Q: The target is a small GTP-binding protein from a Candidatus Lokiarchaeota archaeon.

Target sequence: MDSKFVFKILLLGDKSVGKTTLTYKYVTGSFKRNIKQTIGVDIFSKFLTFHGKEIKFQLWDFGGHKRFRQILPKYTVGANAVLLLYDITNFSSFEHLSSWLQFIAENTKDIPILLIGAKKDLVEMREVPFEKGEEFSKDADLEKFFEISSLTGKNVEKVFEELMKILMIKKKLNIET

Starting minibinder sequence: MSKFDRLDELVHKHFDLTDPEKQKKVLDEMEEIAKKLEDEDYREWFLTLVERQRAVVAAEERR

Here is the predicted structure of the unmutated complex.
Amino acid sequence: MDSKFVFKILLLGDKSVGKTTLTYKYVTGSFKRNIKQTIGVDIFSKFLTFHGKEIKFQLWDFGGHKRFRQILPKYTVGANAVLLLYDITNFSSFEHLSSWLQFIAENTKDIPILLIGAKKDLVEMREVPFEKGEEFSKDADLEKFFEISSLTGKNVEKVFEELMKILMIKKKLNIET
Amino acid sequence: MSKFDRLDELVHKHFDLTDPEKQKKVLDEMEEIAKKLEDEDYREWFLTLVERQRAVVAAEERR
């Protein structure tokens, strides 16, 4: 008798914005420098218990190699949510968010998207004001906006706590009907 | 079934398992298939994934 819930979470965003770093910090509790770049797709699992139910987050970390762009849609199938990342110290990564939203719209079906401004610990090198991320999230009708630091852990747990709330509400409604 | 389709199936199977011995067996099969891939970029992708997952399984066993 297994009341196990599995949620597939896509991590999207430009190369080097910190997708793999965030995943590693959340899954292991540790920050790791010099993480090898994800070539195609990598998957991490986090097991949780929530109100007596076994929950598994599958974190699908999409690599940035151009060679694999055309196969990425295959791995979006069945996704329950997206963490969309940009680097607050890299304005180009913020400018590309619209292209990522188009990719999401083309390959997923009305799933929640959380916008994540990564590398919050590097405030002296900030190129994207907090307010720009906030406005983008509002204008695109995204579920939530956070700035995080995988180095310090700032807001990392909050992102996944909010994600859990969002996903469990959707699951509860389906179960009750 | 192509080698890629089998690898894709094994990836999903691995992440559904919690038993380290079963996980290791799946990773072994993935590695054998990945080594036979002719495309160098796909071979590097899956071998890197297997290597990373072996480290995760080993770390979880030491708990």

A: All structures here are model-generated, and the effects on binding are predicted from them rather than measured.

Q: The first variant is Y42F/W45Y, in binder helix 3. The starting design has no reliable pose, so neither residue has known contacts. Does the variant gain or lose affinity?

A: It is predicted to lose affinity. It has no reliable pose either, so contacts cannot explain why. The starting design remains the template, the best design so far, on which the next variant is built.

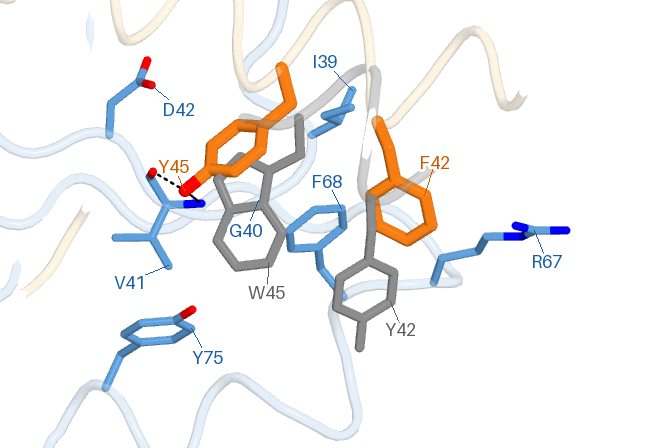
Y42F/W45Y near target residues including V41, F68 and Y75, with old side chains in gray, new ones in orange and target residues in blue. The close-ups each come from a single predicted structure, whose polar contacts are dashed; the description keeps to bonds found in a majority of the models.

Q: Were the binder to carry E60R, further along helix 3 and also without known contacts, how would it fare?

A: Likely better than the template. The binder now takes a defined pose, but R60 makes no lasting contact with the target, leaving the benefit of the charge reversal unexplained. E60R is carried forward.

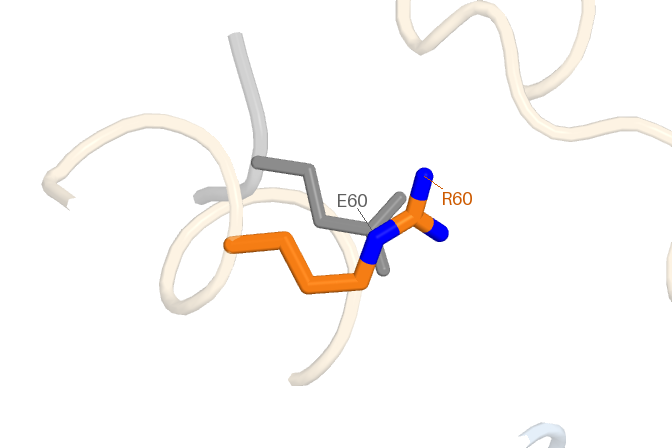
E60R, with no target residue near enough to be drawn.

Q: In this template, binder Y42 rests against target R67 and F68. Following Y42H, how does binding compare?

A: It is predicted to be far worse, and the binder can no longer be placed with confidence. Histidine is smaller and more polar than tyrosine, and probably covers the target's F68 ring less well.

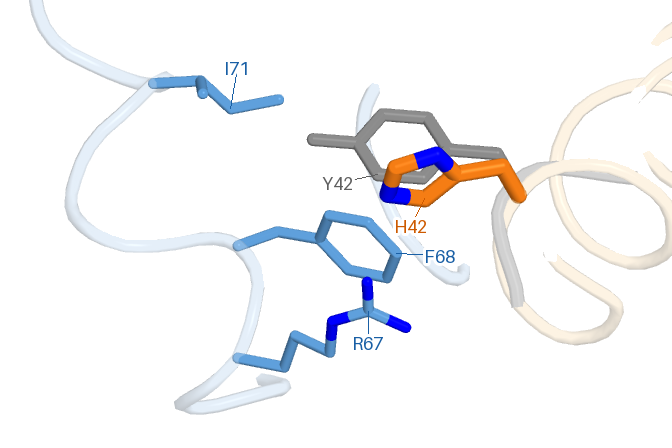
Y42H laid onto the template's pose, beside target R67, F68 and I71.

Q: Binder D16, in helix 1, forms a salt bridge with target K56. Binder Q53, in helix 3, hydrogen-bonds to target D42 and the backbone of I43. Is D16Y/Q53F likely to make the binder stickier?

A: No, it is predicted to be much less sticky, with no dependable pose. Trading those polar links for bulky rings may be the cause, though the two substitutions cannot be judged separately.

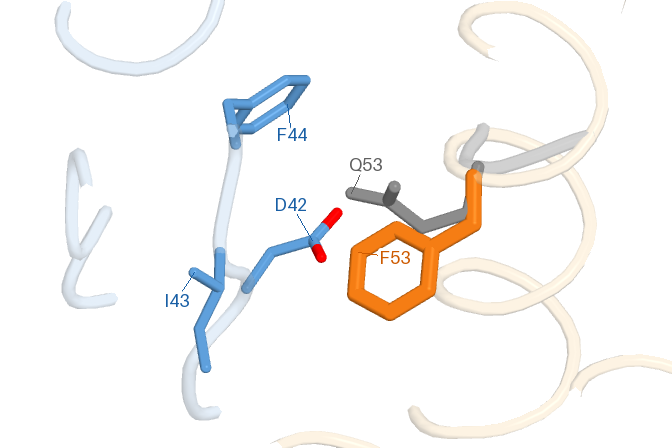
Q53F laid onto the template's pose, beside target D42, I43 and F44.

Q: What consequence does Q53E alone have, at that same contact with target D42 and I43?

A: Predicted binding becomes much weaker, and the pose is again uncertain. Glutamate lacks glutamine's hydrogen-bond donor and, in this template's pose, would put a negative charge beside target D42, which plausibly repels it.

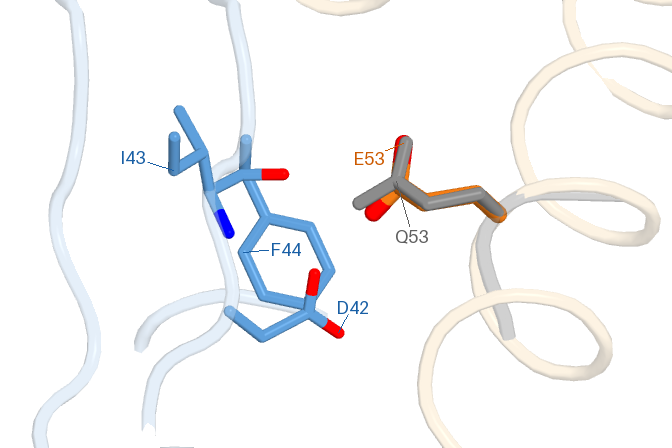
Q53E overlaid on the template's pose, near target D42, I43 and F44.

Q: Binder D8, in helix 1, hydrogen-bonds to target Y75, and binder T18, in the following loop, touches target F47. Does D8L/T18W show enhanced affinity?

A: Yes, predicted affinity is enhanced, and the pose shifts. L8 lies against target K74 and Y75, while W18 spreads over target K4, V6, F47, E54, I55 and K56. Both probably bury more nonpolar surface, though neither can take sole credit.

Elsewhere, binder F4 meets target I71, binder D5 forms a salt bridge with target K74, and binder H12 hydrogen-bonds to target K8. Binder D16, D41 and Y42 lose their respective contacts with target K56, F68 and R67. Both substitutions join the template.

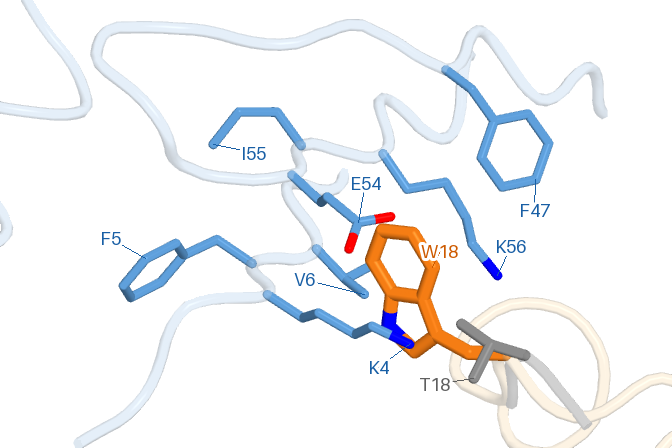
T18W, with the old binder laid onto the new pose, among target residues including K4, V6, F47 and K56.

Q: L8F/W18T changes both again: the leucine on target K74 and Y75, and the tryptophan on the strands around target F47. Tell me whether it gains or loses affinity.

A: It loses a great deal of predicted affinity, and no trustworthy pose emerges. Threonine probably cannot cover the surface that tryptophan does. Phenylalanine may also fit poorly at position 8, but its effect is not isolated.

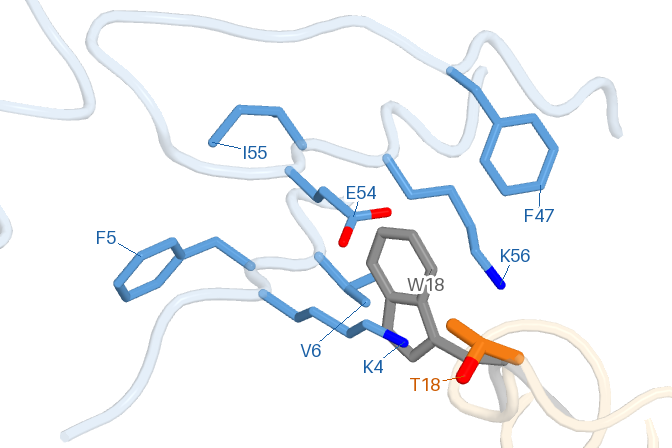
W18T laid onto the template's pose, near target K4, V6, F47 and K56.

Q: Binder H12, in helix 1, touches target W60 as well as bonding to target K8. Were the binder to carry H12N/W18T, again replacing the loop tryptophan, how would it fare?

A: Likely far worse than the template, and the prediction settles on no clear pose. Asparagine offers no ring to set against target W60, but W18T, shared with the previous variant, could account for the drop.

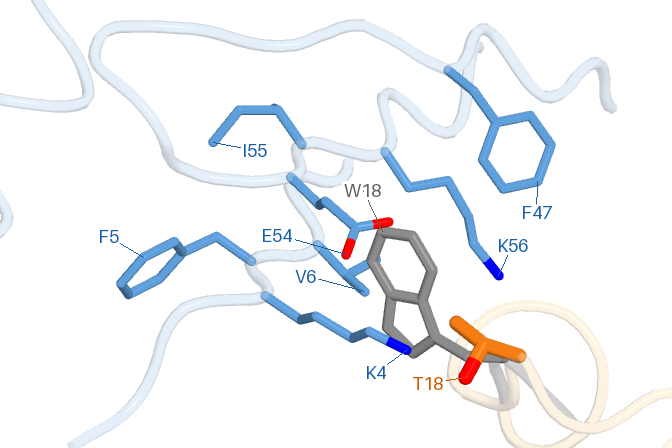
W18T overlaid on the template's pose, beside target V6, F47, I55 and K56.

Q: In helix 3, binder F46 has no consistent target contact, and Q53 now only grazes target I43. Following F46H/Q53E, how does the binder compare?

A: It is predicted to bind better. H46 hydrogen-bonds to target Y75, while E53 still just grazes I43. Binder F4 also gains contact with target Y75, and binder W45 with target I71.

The new hydrogen bond is a plausible reason, though it is not isolated. Q53E, so costly earlier, may be tolerated because position 53 no longer bonds to target D42 in the shifted pose. Both substitutions are carried forward.

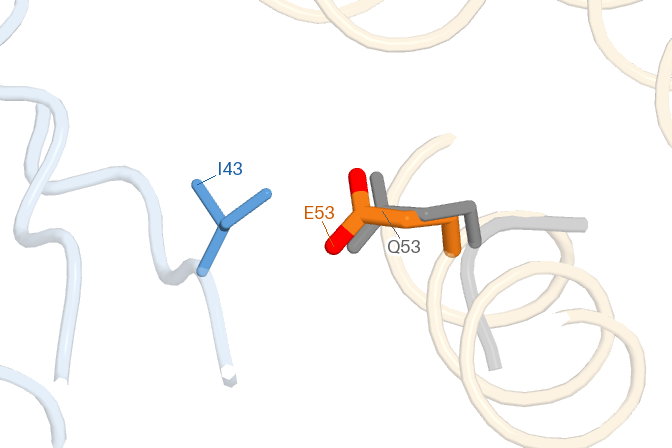
Q53E beside target I43.

Q: Binder D5, in helix 1, has its salt bridge to target K74, and E53 brushes target I43. Is D5E/E53M likely to make the binder stickier?

A: No, it is expected to be less sticky. E5 scarcely reaches K74, and M53 has no stable partner. Binder V11 gains contact with target W60, but binder D16 loses a hydrogen bond to target Q58, and binder Y42 leaves target I71. The longer acid may suit the salt bridge less well, although methionine could also contribute.

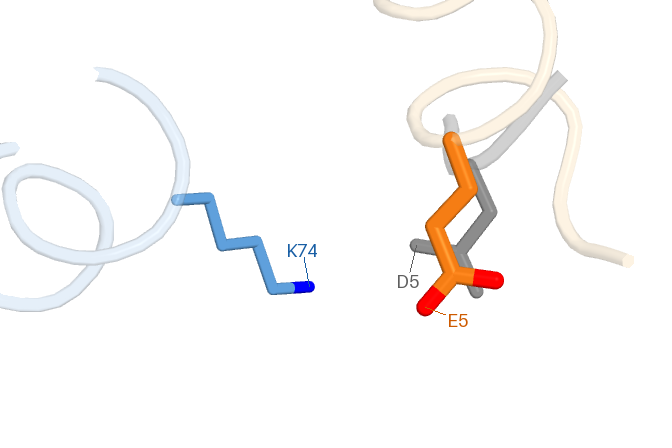
D5E beside target K74.

Q: Binder F15, in helix 1, lies against target I43 and Q58, and its backbone hydrogen-bonds to target K56 and Q58. Binder H46 bonds to target Y75. What consequence does F15V/H46L have?

A: Modelled binding becomes much weaker. V15 keeps the same partners, whereas L46 has no lasting contact. The lost bond to Y75 and valine's smaller surface are both plausible causes.

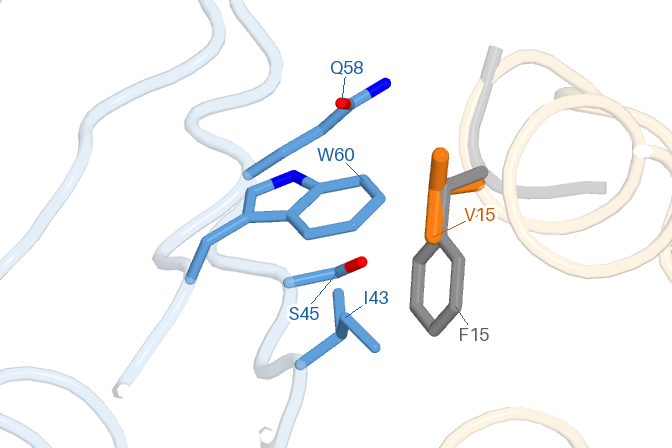
F15V near target I43, S45, Q58 and W60.

Q: Binder Y42 now sits against target F68 and I71. Does Y42H show enhanced affinity over this template?

A: No, predicted affinity is diminished. H42 keeps F68 but loses I71, and neighbouring binder W45 loses contact with target G40 and I71. As before, the larger tyrosine seems better suited to this nonpolar patch.

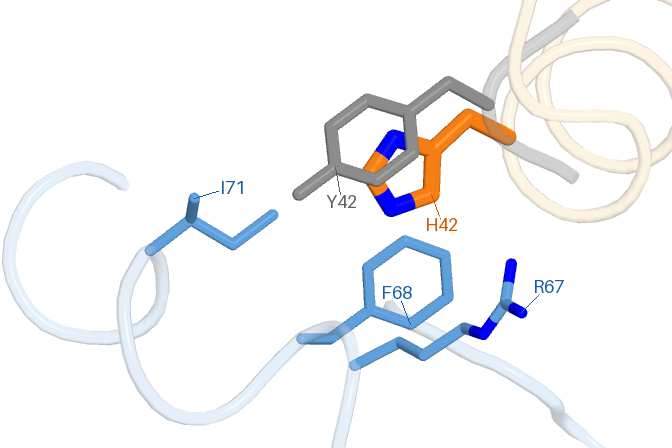
Y42H beside target R67, F68 and I71.

Q: Binder D41, in helix 3, touches target I39 and forms a salt bridge with target R67. Binder F15 still contacts target I43, K56 and Q58. Does F15T/D41M gain or lose affinity?

A: It is predicted to lose heavily. T15 still touches I43 and Q58 but keeps only the backbone bond to K56. M41 rests against target H65, R67 and F68, without the salt bridge. Binder V11 and E44 gain contacts with target W60 and I39, respectively, yet these apparently cannot offset losing the ring, the charge pair, or both.

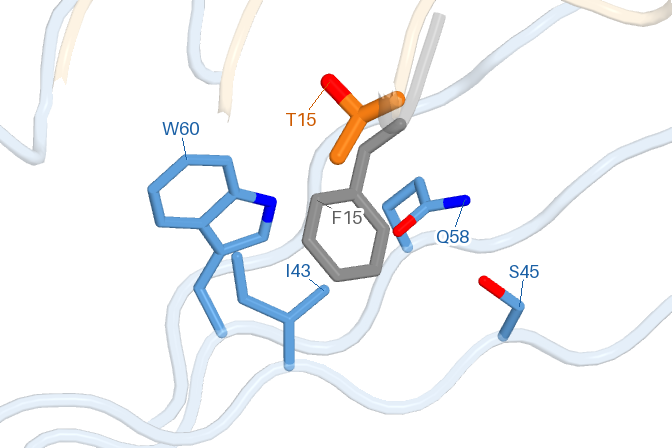
F15T near target I43, S45, Q58 and W60.

Q: Binder W45 contacts target T38, G40, V41, F68, I71 and Y75, and hydrogen-bonds to the V41 backbone. How would the binder fare with W45Y alone?

A: Likely worse than the template. In the model, Y45 keeps the hydrogen bond and the packing at V41 but loses the rest. A single ring seems too small to span the target's loop and helix.

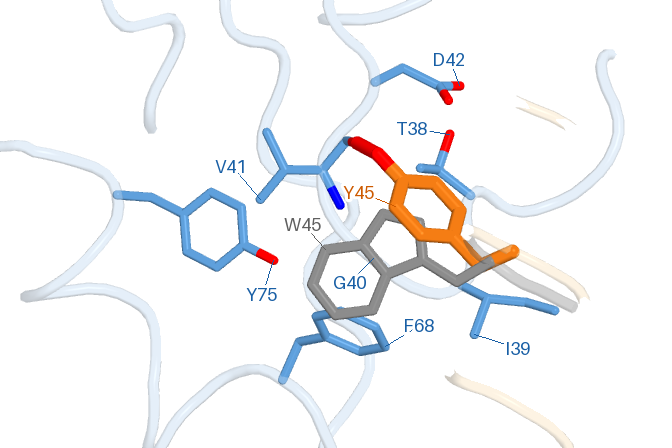
W45Y among target residues including T38, G40, V41, F68 and Y75.

Q: Binder R60 now touches target F47, while W18 covers that residue and the adjoining strand surface. Following W18T/R60E, how does binding compare?

A: It is predicted to be far worse. T18 holds no consistent contact, and binder W45 loses target F68. E60 still touches F47, which suggests the missing tryptophan is the larger problem.

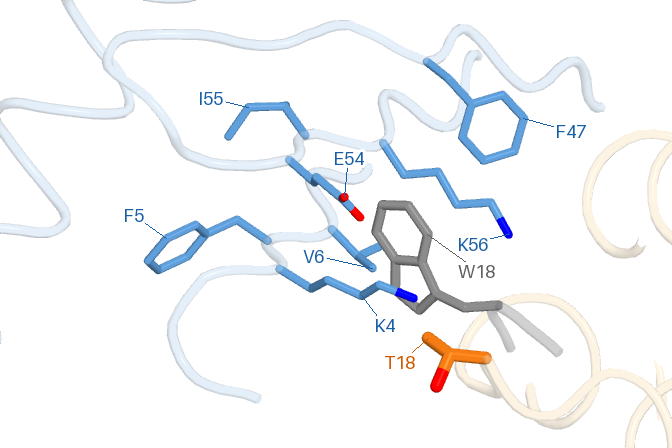
W18T near target K4, V6, F47 and K56.

Q: Is W18T alone, replacing the tryptophan on those strands but keeping binder R60, likely to make the binder stickier?

A: No, it is predicted to be much less sticky. T18 only skims target K4, F47 and K56. This isolates W18 as a major contributor, probably because its broad ring covers both nonpolar side chains and the hydrocarbon stems of the lysines.

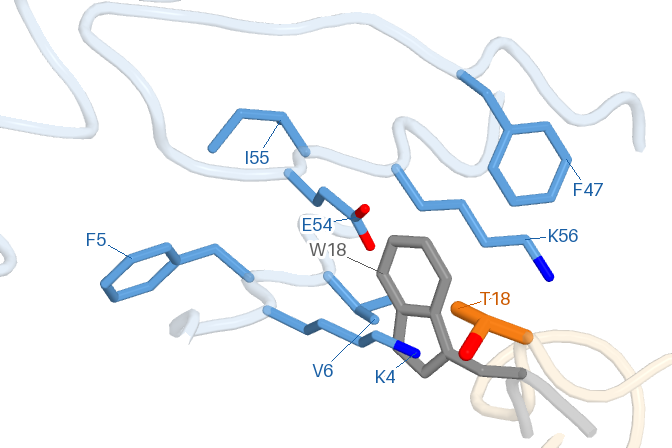
W18T beside target K4, F47, E54 and K56.

Q: Which design is best overall?

A: The one carrying D8L/T18W/F46H/Q53E/E60R. It has a confidently modelled interface and is predicted to bind far better than the starting design.

Final sequence: MSKFDRLLELVHKHFDLWDPEKQKKVLDEMEEIAKKLEDEDYREWHLTLVERERAVVAARERR

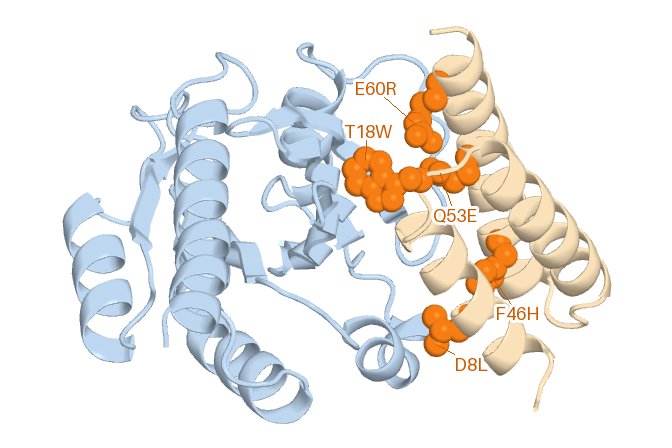
The whole final complex, with the target in pale blue, the binder in pale orange and side chains that differ from the start as orange spheres.

Q: What does this target want from a binder?

A: The predictions favor large aromatic side chains on two surfaces. Binder W18 covers the target's strands around V6, F47 and K56. Binder Y42 and W45 cover target F68 and I71, with W45 also bonding to the target's V41 backbone. Single substitutions support each of these choices.

Around them, the favored design sets binder F4 and L8 against the target helix bearing Y75, and binder F15 against target I43 and Q58. It pairs binder D5 with target K74, binder D39 and D41 with target R67, and binder R52 with target D42. Binder H12 and H46 hydrogen-bond to target K8 and Y75, respectively. These preferences are less certain, resting on paired substitutions or modelled contacts alone. Arginine is favored over glutamate at binder position 60, for no clear structural reason.

The predictions argue against shrinking the aromatic anchors, and variants that give up salt bridges or hydrogen bonds for nonpolar side chains mostly fare worse, D8L/T18W being the exception. They also disfavor an acid at binder position 53 when it faces target D42, so a substitution needs judging afresh whenever the pose shifts.